# Designing a minibinder against a phage tail assembly protein

A helix-borne phenylalanine, with a methionine nearby, marked this site on a phage tail assembly protein from Gammaproteobacteria. The binder was a helical, 90-residue miniprotein. All structures and binding outcomes here were computed, and none was measured.

Target sequence: MENPNSATITLNVPIKTSDKPIGSFTMRKPSAGELRGVKLFDMMQGDTAAYIEVLPRVTNPALTKGQAASLDLSDILQVMEKVGDWFAGKSESTPAA

Starting binder: SEDEEEDELGLLAARLGRIQLSMVRRMPARGRRELAESSGDPDETEPGAIKRLFRSTLRLLRKRAKKASKKVRKVIRKVIREIEDFIADN

Structure prediction before any mutation:
Amino acid sequence: MENPNSATITLNVPIKTSDKPIGSFTMRKPSAGELRGVKLFDMMQGDTAAYIEVLPRVTNPALTKGQAASLDLSDILQVMEKVGDWFAGKSESTPAA
Amino acid sequence: SEDEEEDELGLLAARLGRIQLSMVRRMPARGRRELAESSGDPDETEPGAIKRLFRSTLRLLRKRAKKASKKVRKVIRKVIREIEDFIADN
């Protein structure tokens, strides 16, 4: 059952850690506070620095900035697409009421 | 191999372009204003911000098309055409 403000991201390239690699995480739709200091233009360009700042704020397990910086580009694009769906009026059913 | 890596990079660039197109096509006026305001140029217009975003992506796509296999180059060129058509329709 899909939560419209949350998504599971399955990584194409797992994040290495000192223990088990991270192969997936959940991500919630960022709030205005969680986007503080991050420009929409940079996110739309696929600028990895923007995602390195946001992902620690919204992921579970919470990624460190170093872990976010280690994401494969294909996985950054997965994240970008989901964020875009949340902010561009994505296709989840919109209640008529 | 280097050929497989170039094709992977080309397909990733094509994916980026399609995500950008999907977002811009669906973006409401408020979102376009936010995009222009976040561009770092206070005088940038909404169409200008969109064109600048796509100009950067087109540069990347053209670079990747030169290095891609024939199959992947077709995918890249399709995305280039879609972006160019969107810009032309401003």
């Amino acid at each position: 059952m899909e939560n419209p403000n949350s998504a599971t991201i399955t990584l194409n390239v797992p994040i290495k850690t000192s223990d088990k690699p991270i192969g997936s995480f959940t991500m919630r739709k960022p709030s205005a506070g969680e986007l503080r200091g991050v420009k929409l233009f940079d996110m739309m360009q696929g600028d990895t620095a923007a995602y390195i700042e946001v992902l620690p704020r919204v992921t579970n397990p919470a990624l460190t900035k170093g872990q976010a910086a280690s994401l494969d580009l294909s996985d950054i694009l997965q994240v970008m697409e989901k964020v875009g769906d949340w902010f561009a009026g994505k296709s989840e059913s919109t209640p008529a009421a | 191999s280097e050929d497989e890596e170039e094709d992977e990079l080309g397909l990733l660039a094509a994916r980026l372009g399609r995500i950008q197109l999907s977002m811009v096509r669906r973006m409401p006026a408020r979102g376009r204003r936010e995009l222009a305001e976040s561009s770092g140029d206070p005088d940038e217009t909404e169409p200008g911000a969109i064109k600048r975003l796509f100009r950067s992506t087109l540069r990347l796509l053209r670079k990747r098309a030169k290095k891609a296999s024939k199959k992947v180059r077709k995918v890249i060129r399709k995305v280039i055409r879609e972006i160019e058509d969107f810009i032309a329709d401003n």

The binder's second and third helices surrounded target Phe41, while its first lay along target Leu77, Met80 and Glu81. Each candidate was made from, and compared with, the best design so far, called the template. Edited residues belong to the binder, and the partners they touch belong to the target.

## Met27Arg, Glu34Met, Leu35Met

Binder Met27 rested on target Met44, Glu34 grazed Leu40, and Leu35 contacted Leu40, Phe41 and Met44. Predicted binding with these edits worsened sharply. No reliable complex emerged; arginine may have suited the greasy Met44 surface poorly.

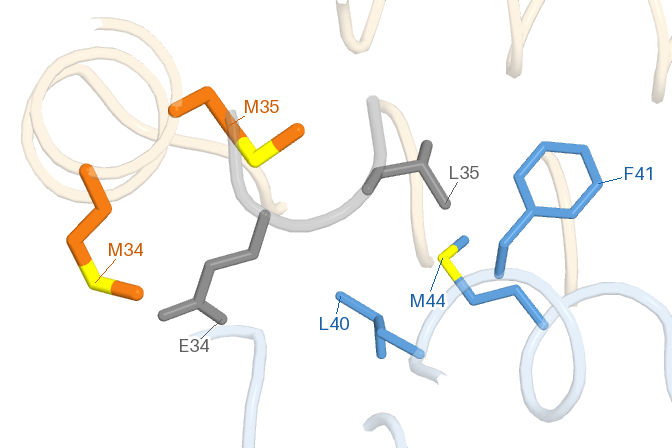
Leu35Met and Glu34Met are overlaid on the template's pose near Leu40, Phe41 and Met44, with old side chains gray, new ones orange and target residues blue. Here and below, any dashes link polar atoms that lie close in one sampled model; a bond that most other predictions lack is treated as absent in the text.

## Arg26Ser, Met27Glu, Ser56Asn

Arg26 paired with target Asp85 and touched Ala88, Met27 met Met44, and Ser56 brushed Gln45. The edits were predicted to be very unfavorable for binding. The binder's position became uncertain, perhaps because serine could not replace the salt bridge.

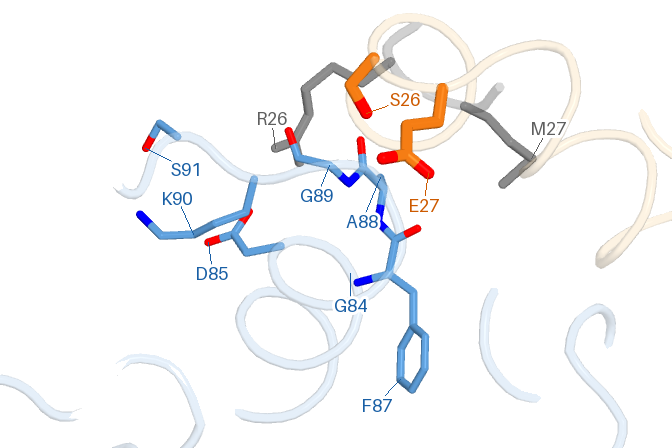
Arg26Ser and Met27Glu are overlaid on the template's pose near target Asp85 and Ala88.

## Leu16Met, Ile19Glu, Arg26Leu, Leu35Phe

Leu16 and Ile19 covered target Leu77 and Met80, with Ile19 also reaching Glu81. Arg26 held Asp85, and Leu35 sat against Phe41. Here the edits lowered predicted binding steeply. No dependable pose remained, and repulsion between the new glutamate and Glu81 was one plausible cause.

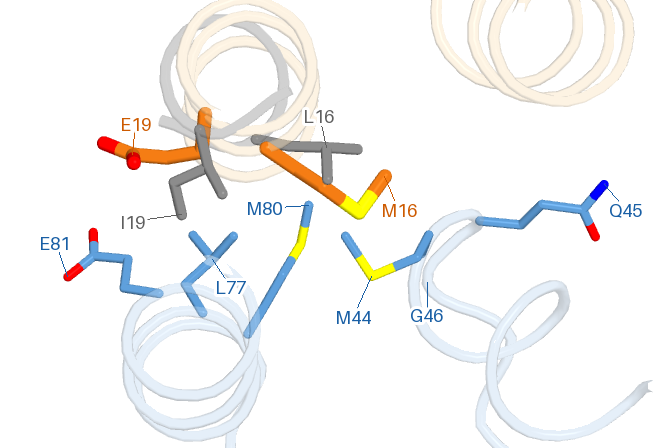
Leu16Met and Ile19Glu appear beside target Leu77, Met80 and Glu81.

## Glu8Arg, Leu12Asn, Pro47Ala, Leu53Ile

Glu8 and Pro47 had no stable partners. Leu12 touched target Leu73, Ser74 and Leu77, while Leu53 touched Phe41, Met44 and Gln45. With these edits, predicted engagement was enhanced, and the candidate became the template.

Arg8 formed a salt bridge with Asp72, replacing a like charge with a complementary one. Asn12 retained both leucines, Ile53 retained Phe41 and Met44, and Ala47 made no steady contact. The bridge plausibly helped, although no edit was tested alone.

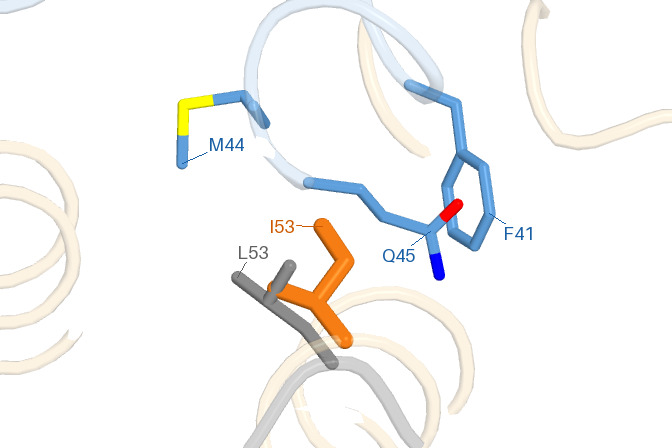
Leu53Ile appears beside target Phe41, Met44 and Gln45.

## Leu16Met, Ile19Leu, Ser39His

Leu16 and Ile19 shared target Leu77 and Met80, and binder Ser39 touched Phe41. Modelled binding with these edits worsened greatly.

His39 kept Phe41, but Met16 lost Met80, and both Leu19 and binder Asn12 lost Leu77. Binder Met23 gained Met80, and Arg26 gained Gly89 and Lys90, apparently without compensating. Side-chain shape may have mattered as much as hydrophobicity.

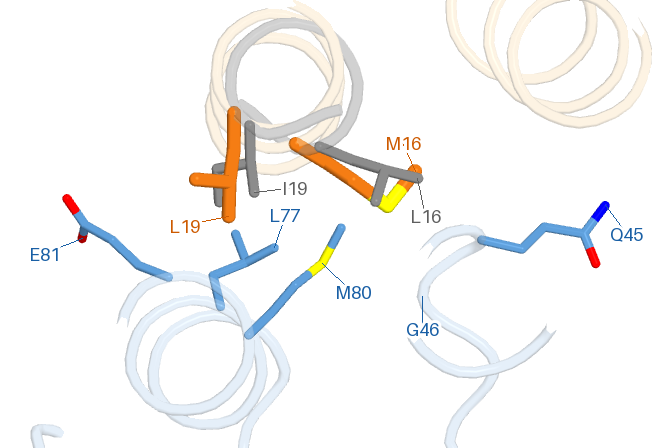
Ile19Leu and Leu16Met appear near target Leu77, Met80 and Glu81.

## Arg15Gln, Gln20Leu, Met23Ile, Ser38Arg

Arg15 paired with target Glu81, and Met23 touched Met44 and Gly84. Gln20 and Ser38 hydrogen-bonded to the backbones of Met44 and Phe41, respectively. This set was computed to be strongly unfavorable for binding. It gave no trustworthy complex, possibly because several polar anchors changed together.

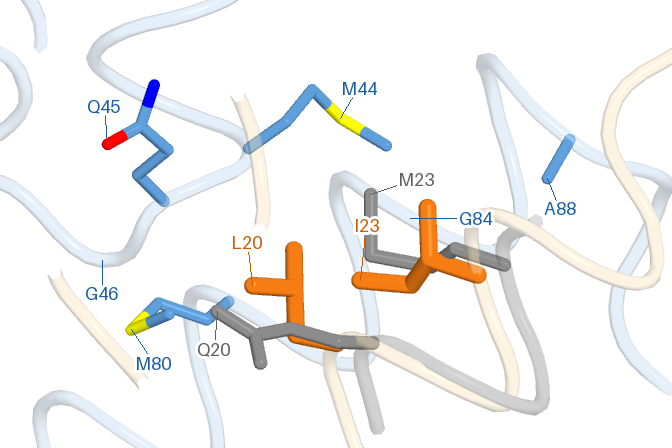
Met23Ile and Gln20Leu appear near target Met44 and Gly84.

## Ile19Leu, Met23Arg, Arg52Asp

Ile19 lay on target Leu77, Met80 and Glu81, Met23 on Met44 and Gly84, and Arg52 on Phe41. Here the edits lowered expected binding drastically, leaving the pose unresolved. Arg23 may have buried a charge, while short aspartate could hardly cover an aromatic ring as arginine had.

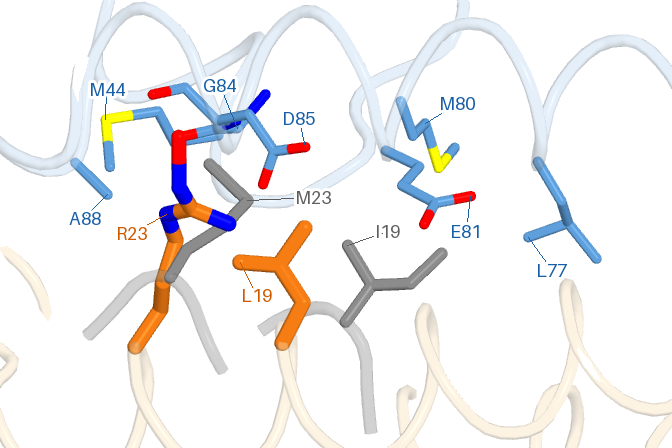
Met23Arg and Ile19Leu appear near target Met44, Leu77, Met80 and Gly84.

## Ile19Tyr, Arg52Met, Ile53Ala

Ile19 sat against target Leu77, Met80 and Glu81, while Arg52 and Ile53 flanked Phe41. With these edits, predicted engagement was severely impaired. No convincing arrangement appeared. Tyrosine may have crowded its site, and alanine probably left Phe41 less covered.

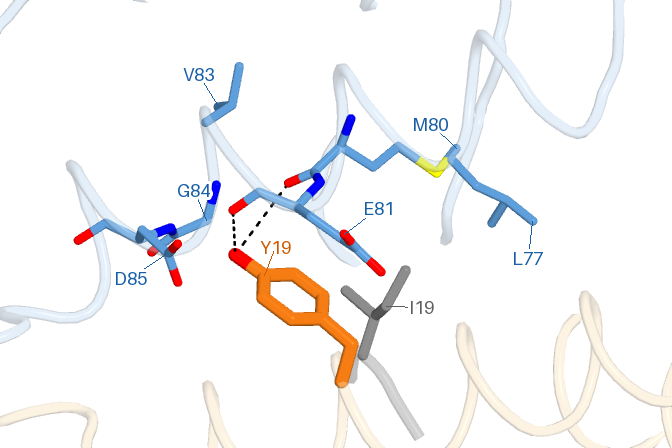
Ile19Tyr appears beside target Leu77, Met80 and Glu81.

## Val24Ala, Gly31Gln, Ser56Lys

Val24, Gly31 and Ser56 only skimmed target Met44, Leu40 and Gln45, respectively. Predicted binding with these edits improved, and this candidate became the template.

Gln31 now lay against Phe87, while Ala24 and Lys56 remained marginal contacts. Glutamine offered a side chain to cover the ring and generally suits helices better than glycine. Either effect could have contributed, as could the accompanying edits.

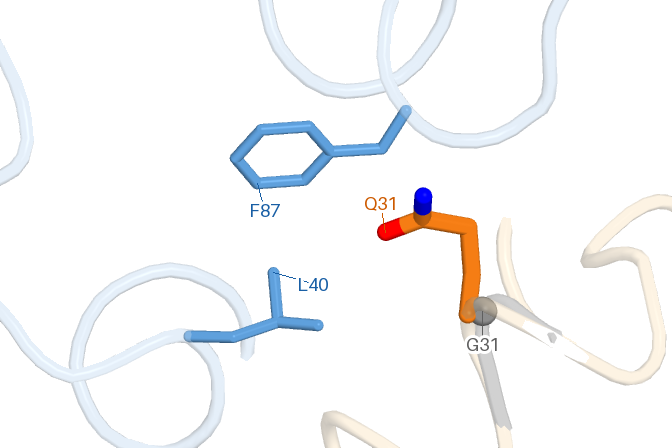
Gly31Gln appears with target Leu40 and Phe87.

## Arg8His, Gln20Pro, Pro28Val, Ala49Met

Arg8 paired with target Asp72, Gln20 bonded to the Met44 backbone, Pro28 touched Ala88, and Ala49 touched Phe41. The edits were highly unfavorable for modelled binding. The binder found no clear placement. Proline could not supply glutamine's hydrogen bond and may have bent the first helix.

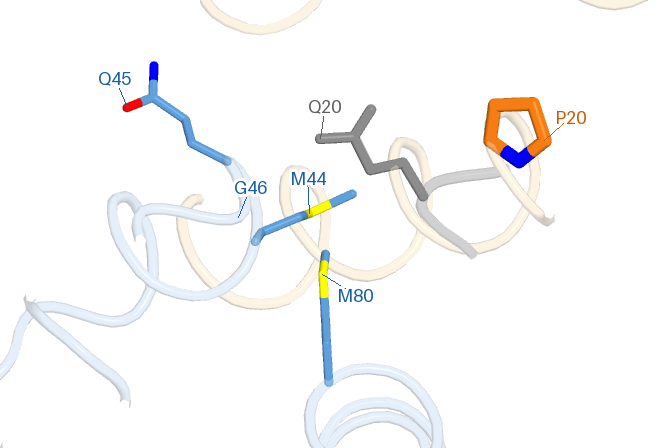
Gln20Pro is overlaid on the template's pose near target Met44 and Met80.

## Asn12Trp, Ile19Leu, Pro28Val, Gln31Asp

Asn12 touched target Leu73 and Leu77, Ile19 also met Leu77, Pro28 met Ala88, and Gln31 met Phe87. Here the edits lowered predicted binding substantially.

Trp12 kept both leucines and bonded to the Leu73 backbone. However, Leu19 again lost Leu77, and Val28 and Asp31 had no steady partners. Binder Leu35 lost Met44, and Ser38 lost Lys39 and its Phe41 hydrogen bond. These scattered losses probably outweighed the gain.

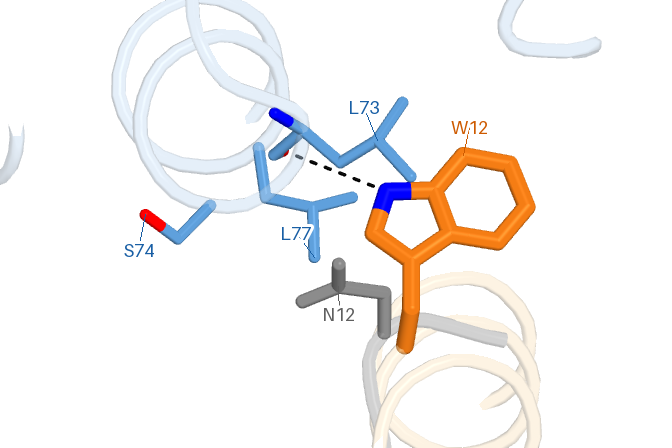
Asn12Trp appears beside target Leu73, Ser74 and Leu77.

## Met27Arg, Pro28Gly, Leu35Ile, Arg52Phe

Met27 grazed target Met44 and Ala88, Pro28 rested on Ala88, and Leu35 and Arg52 both contacted Phe41. With these edits, expected engagement was badly impaired. No firm pose emerged. Glycine may have loosened the binder's loop, and isoleucine's branching may have disturbed packing.

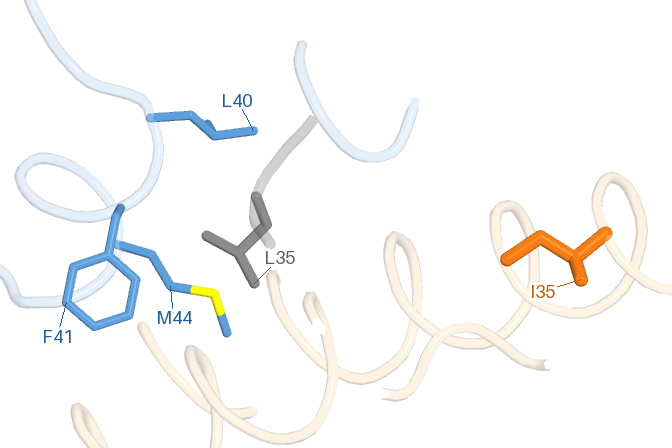
Leu35Ile is overlaid on the template's pose near target Leu40, Phe41 and Met44.

## Ile19Gln, Gln31Glu, Ala49Glu, Ile53Arg

Ile19 covered target Leu77 and Met80, Gln31 touched Phe87, and Ala49 and Ile53 bordered Phe41. Computed binding with these edits worsened markedly. The complex became uncertain, probably because polar and charged groups were costly to bury against nonpolar surfaces.

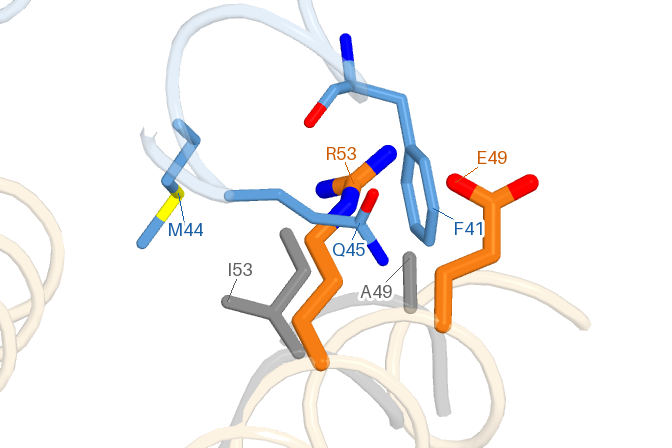
Ile53Arg and Ala49Glu are overlaid on the template's pose near target Phe41, Met44 and Gln45.

## Ala24Tyr, Gln31Ile, Ser39Trp, Lys56His

Ala24 and Lys56 brushed target Met44 and Gln45, while Gln31 touched Phe87 and Ser39 touched Phe41. The set was predicted to be very unfavorable for binding.

Tyr24 settled on Met44 and Trp39 on Phe41, but Ile31 scarcely reached Phe87 and His56 lost contact. Binder Arg52 left Phe41, and Ser38 lost Lys39 and its backbone bond. Bulky tryptophan may have displaced these neighbors.

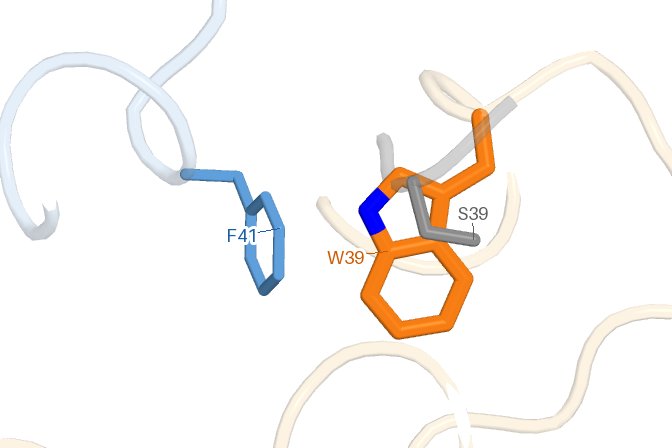
Ser39Trp appears beside target Phe41.

## Ser22Lys, Asp43Asn, Glu84Lys

None of these binder residues touched the target consistently. Here the edits kept predicted binding roughly steady, and the template was retained. Lys22 formed salt bridges with target Glu81 and Asp85, while Asn43 and Lys84 made no steady contact. Binder Arg15 and Arg26 already paired with those acids, which may have limited the benefit.

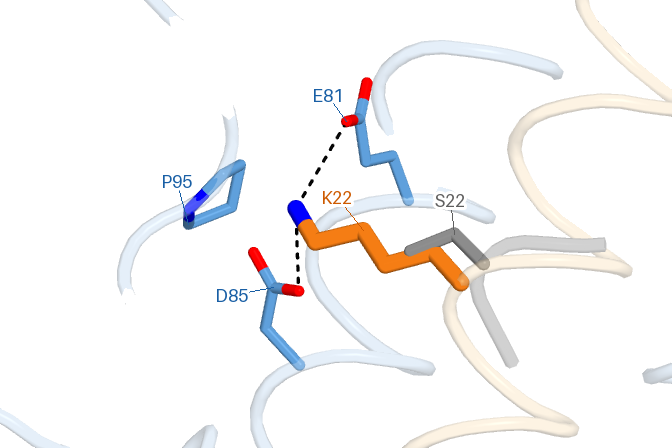
Ser22Lys appears near target Glu81 and Asp85.

## Met23Asp, Glu34Ile, Ala49Leu

Met23 spanned target Met44 and Gly84, Glu34 touched Leu40, and Ala49 touched Phe41. With these edits, modelled engagement was heavily impaired. Ile34 and Leu49 kept their partners, but Asp23 lost Gly84 and binder Ser38 lost its Phe41 hydrogen bond. A short, charged side chain probably substituted poorly for methionine.

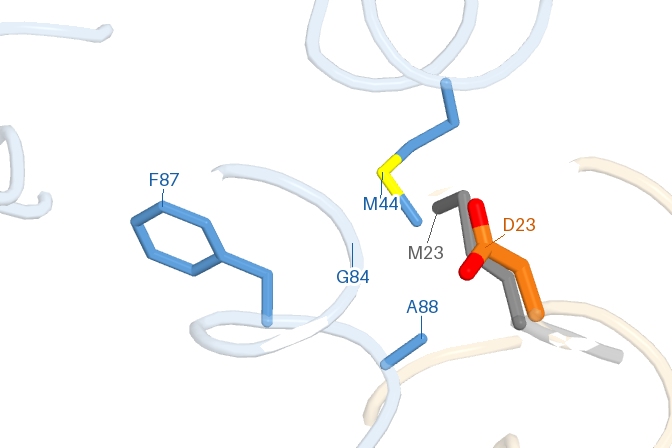
Met23Asp appears near target Met44 and Gly84.

## Asn12Gln, Arg15His, Gln20Ile, Arg52Ile

Asn12 and Arg15 touched target Leu77, with Arg15 also bridging to Glu81. Gln20 bonded to the Met44 backbone, and Arg52 lay on Phe41. Predicted binding with these edits worsened steeply, and no reliable pose survived. Mostly neutral histidine and nonpolar isoleucine were unlikely to preserve the bridge and hydrogen bond.

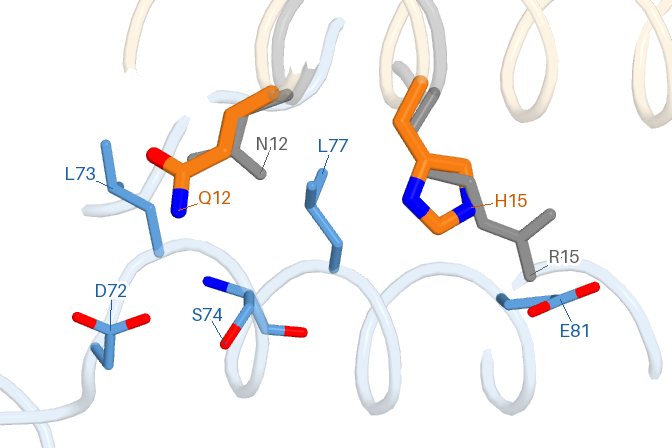
Asn12Gln and Arg15His appear near target Leu73, Leu77 and Glu81.

## Leu35Asp, Arg52Gln, Ile53Ala, Lys56Arg

Leu35, Arg52 and Ile53 surrounded target Phe41, and Lys56 grazed Gln45. These edits were strongly unfavorable for computed binding. The binder could not be placed with confidence, plausibly because the ring lost nonpolar cover and gained a charged neighbor.

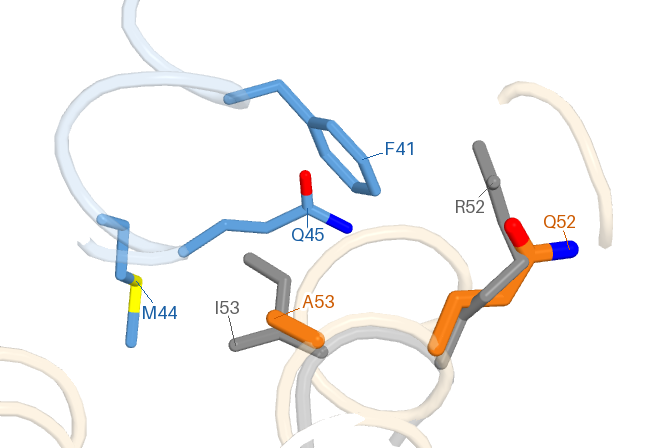
Ile53Ala and Arg52Gln are overlaid on the template's pose near target Phe41, Met44 and Gln45.

## What the target wanted

The best design carried Glu8Arg, Leu12Asn, Val24Ala, Gly31Gln, Pro47Ala, Leu53Ile and Ser56Lys. Its modelled interface was confident, and its predicted binding far exceeded that of the starting binder.

Final binder: SEDEEEDRLGLNAARLGRIQLSMARRMPARQRRELAESSGDPDETEAGAIKRIFRKTLRLLRKRAKKASKKVRKVIRKVIREIEDFIADN

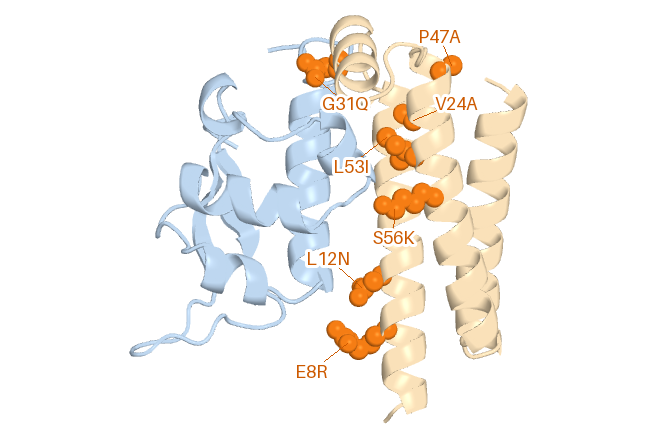
The final complex shows the target in pale blue, the binder in pale orange, and side chains changed from the start as orange spheres.

Because edits came in groups, each position's preference remained an inference. The predictions favored nonpolar binder side chains at the center: Leu16 and Ile19 on target Leu77 and Met80, Met23 on Met44, and Leu35 and Ile53 on Phe41 and Met44. Small Ser39 and Ala49 and long Arg52 completed the binder's enclosure of Phe41.

Around that center, they favored binder Arg8, Arg15 and Arg26 opposite target Asp72, Glu81 and Asp85, Gln31 against Phe87, and Gln20 and Ser38 bonding to the target backbone. They disfavored candidates that put charge into the nonpolar center, crowded or uncovered Phe41, replaced binder Ile19, or gave up those polar anchors.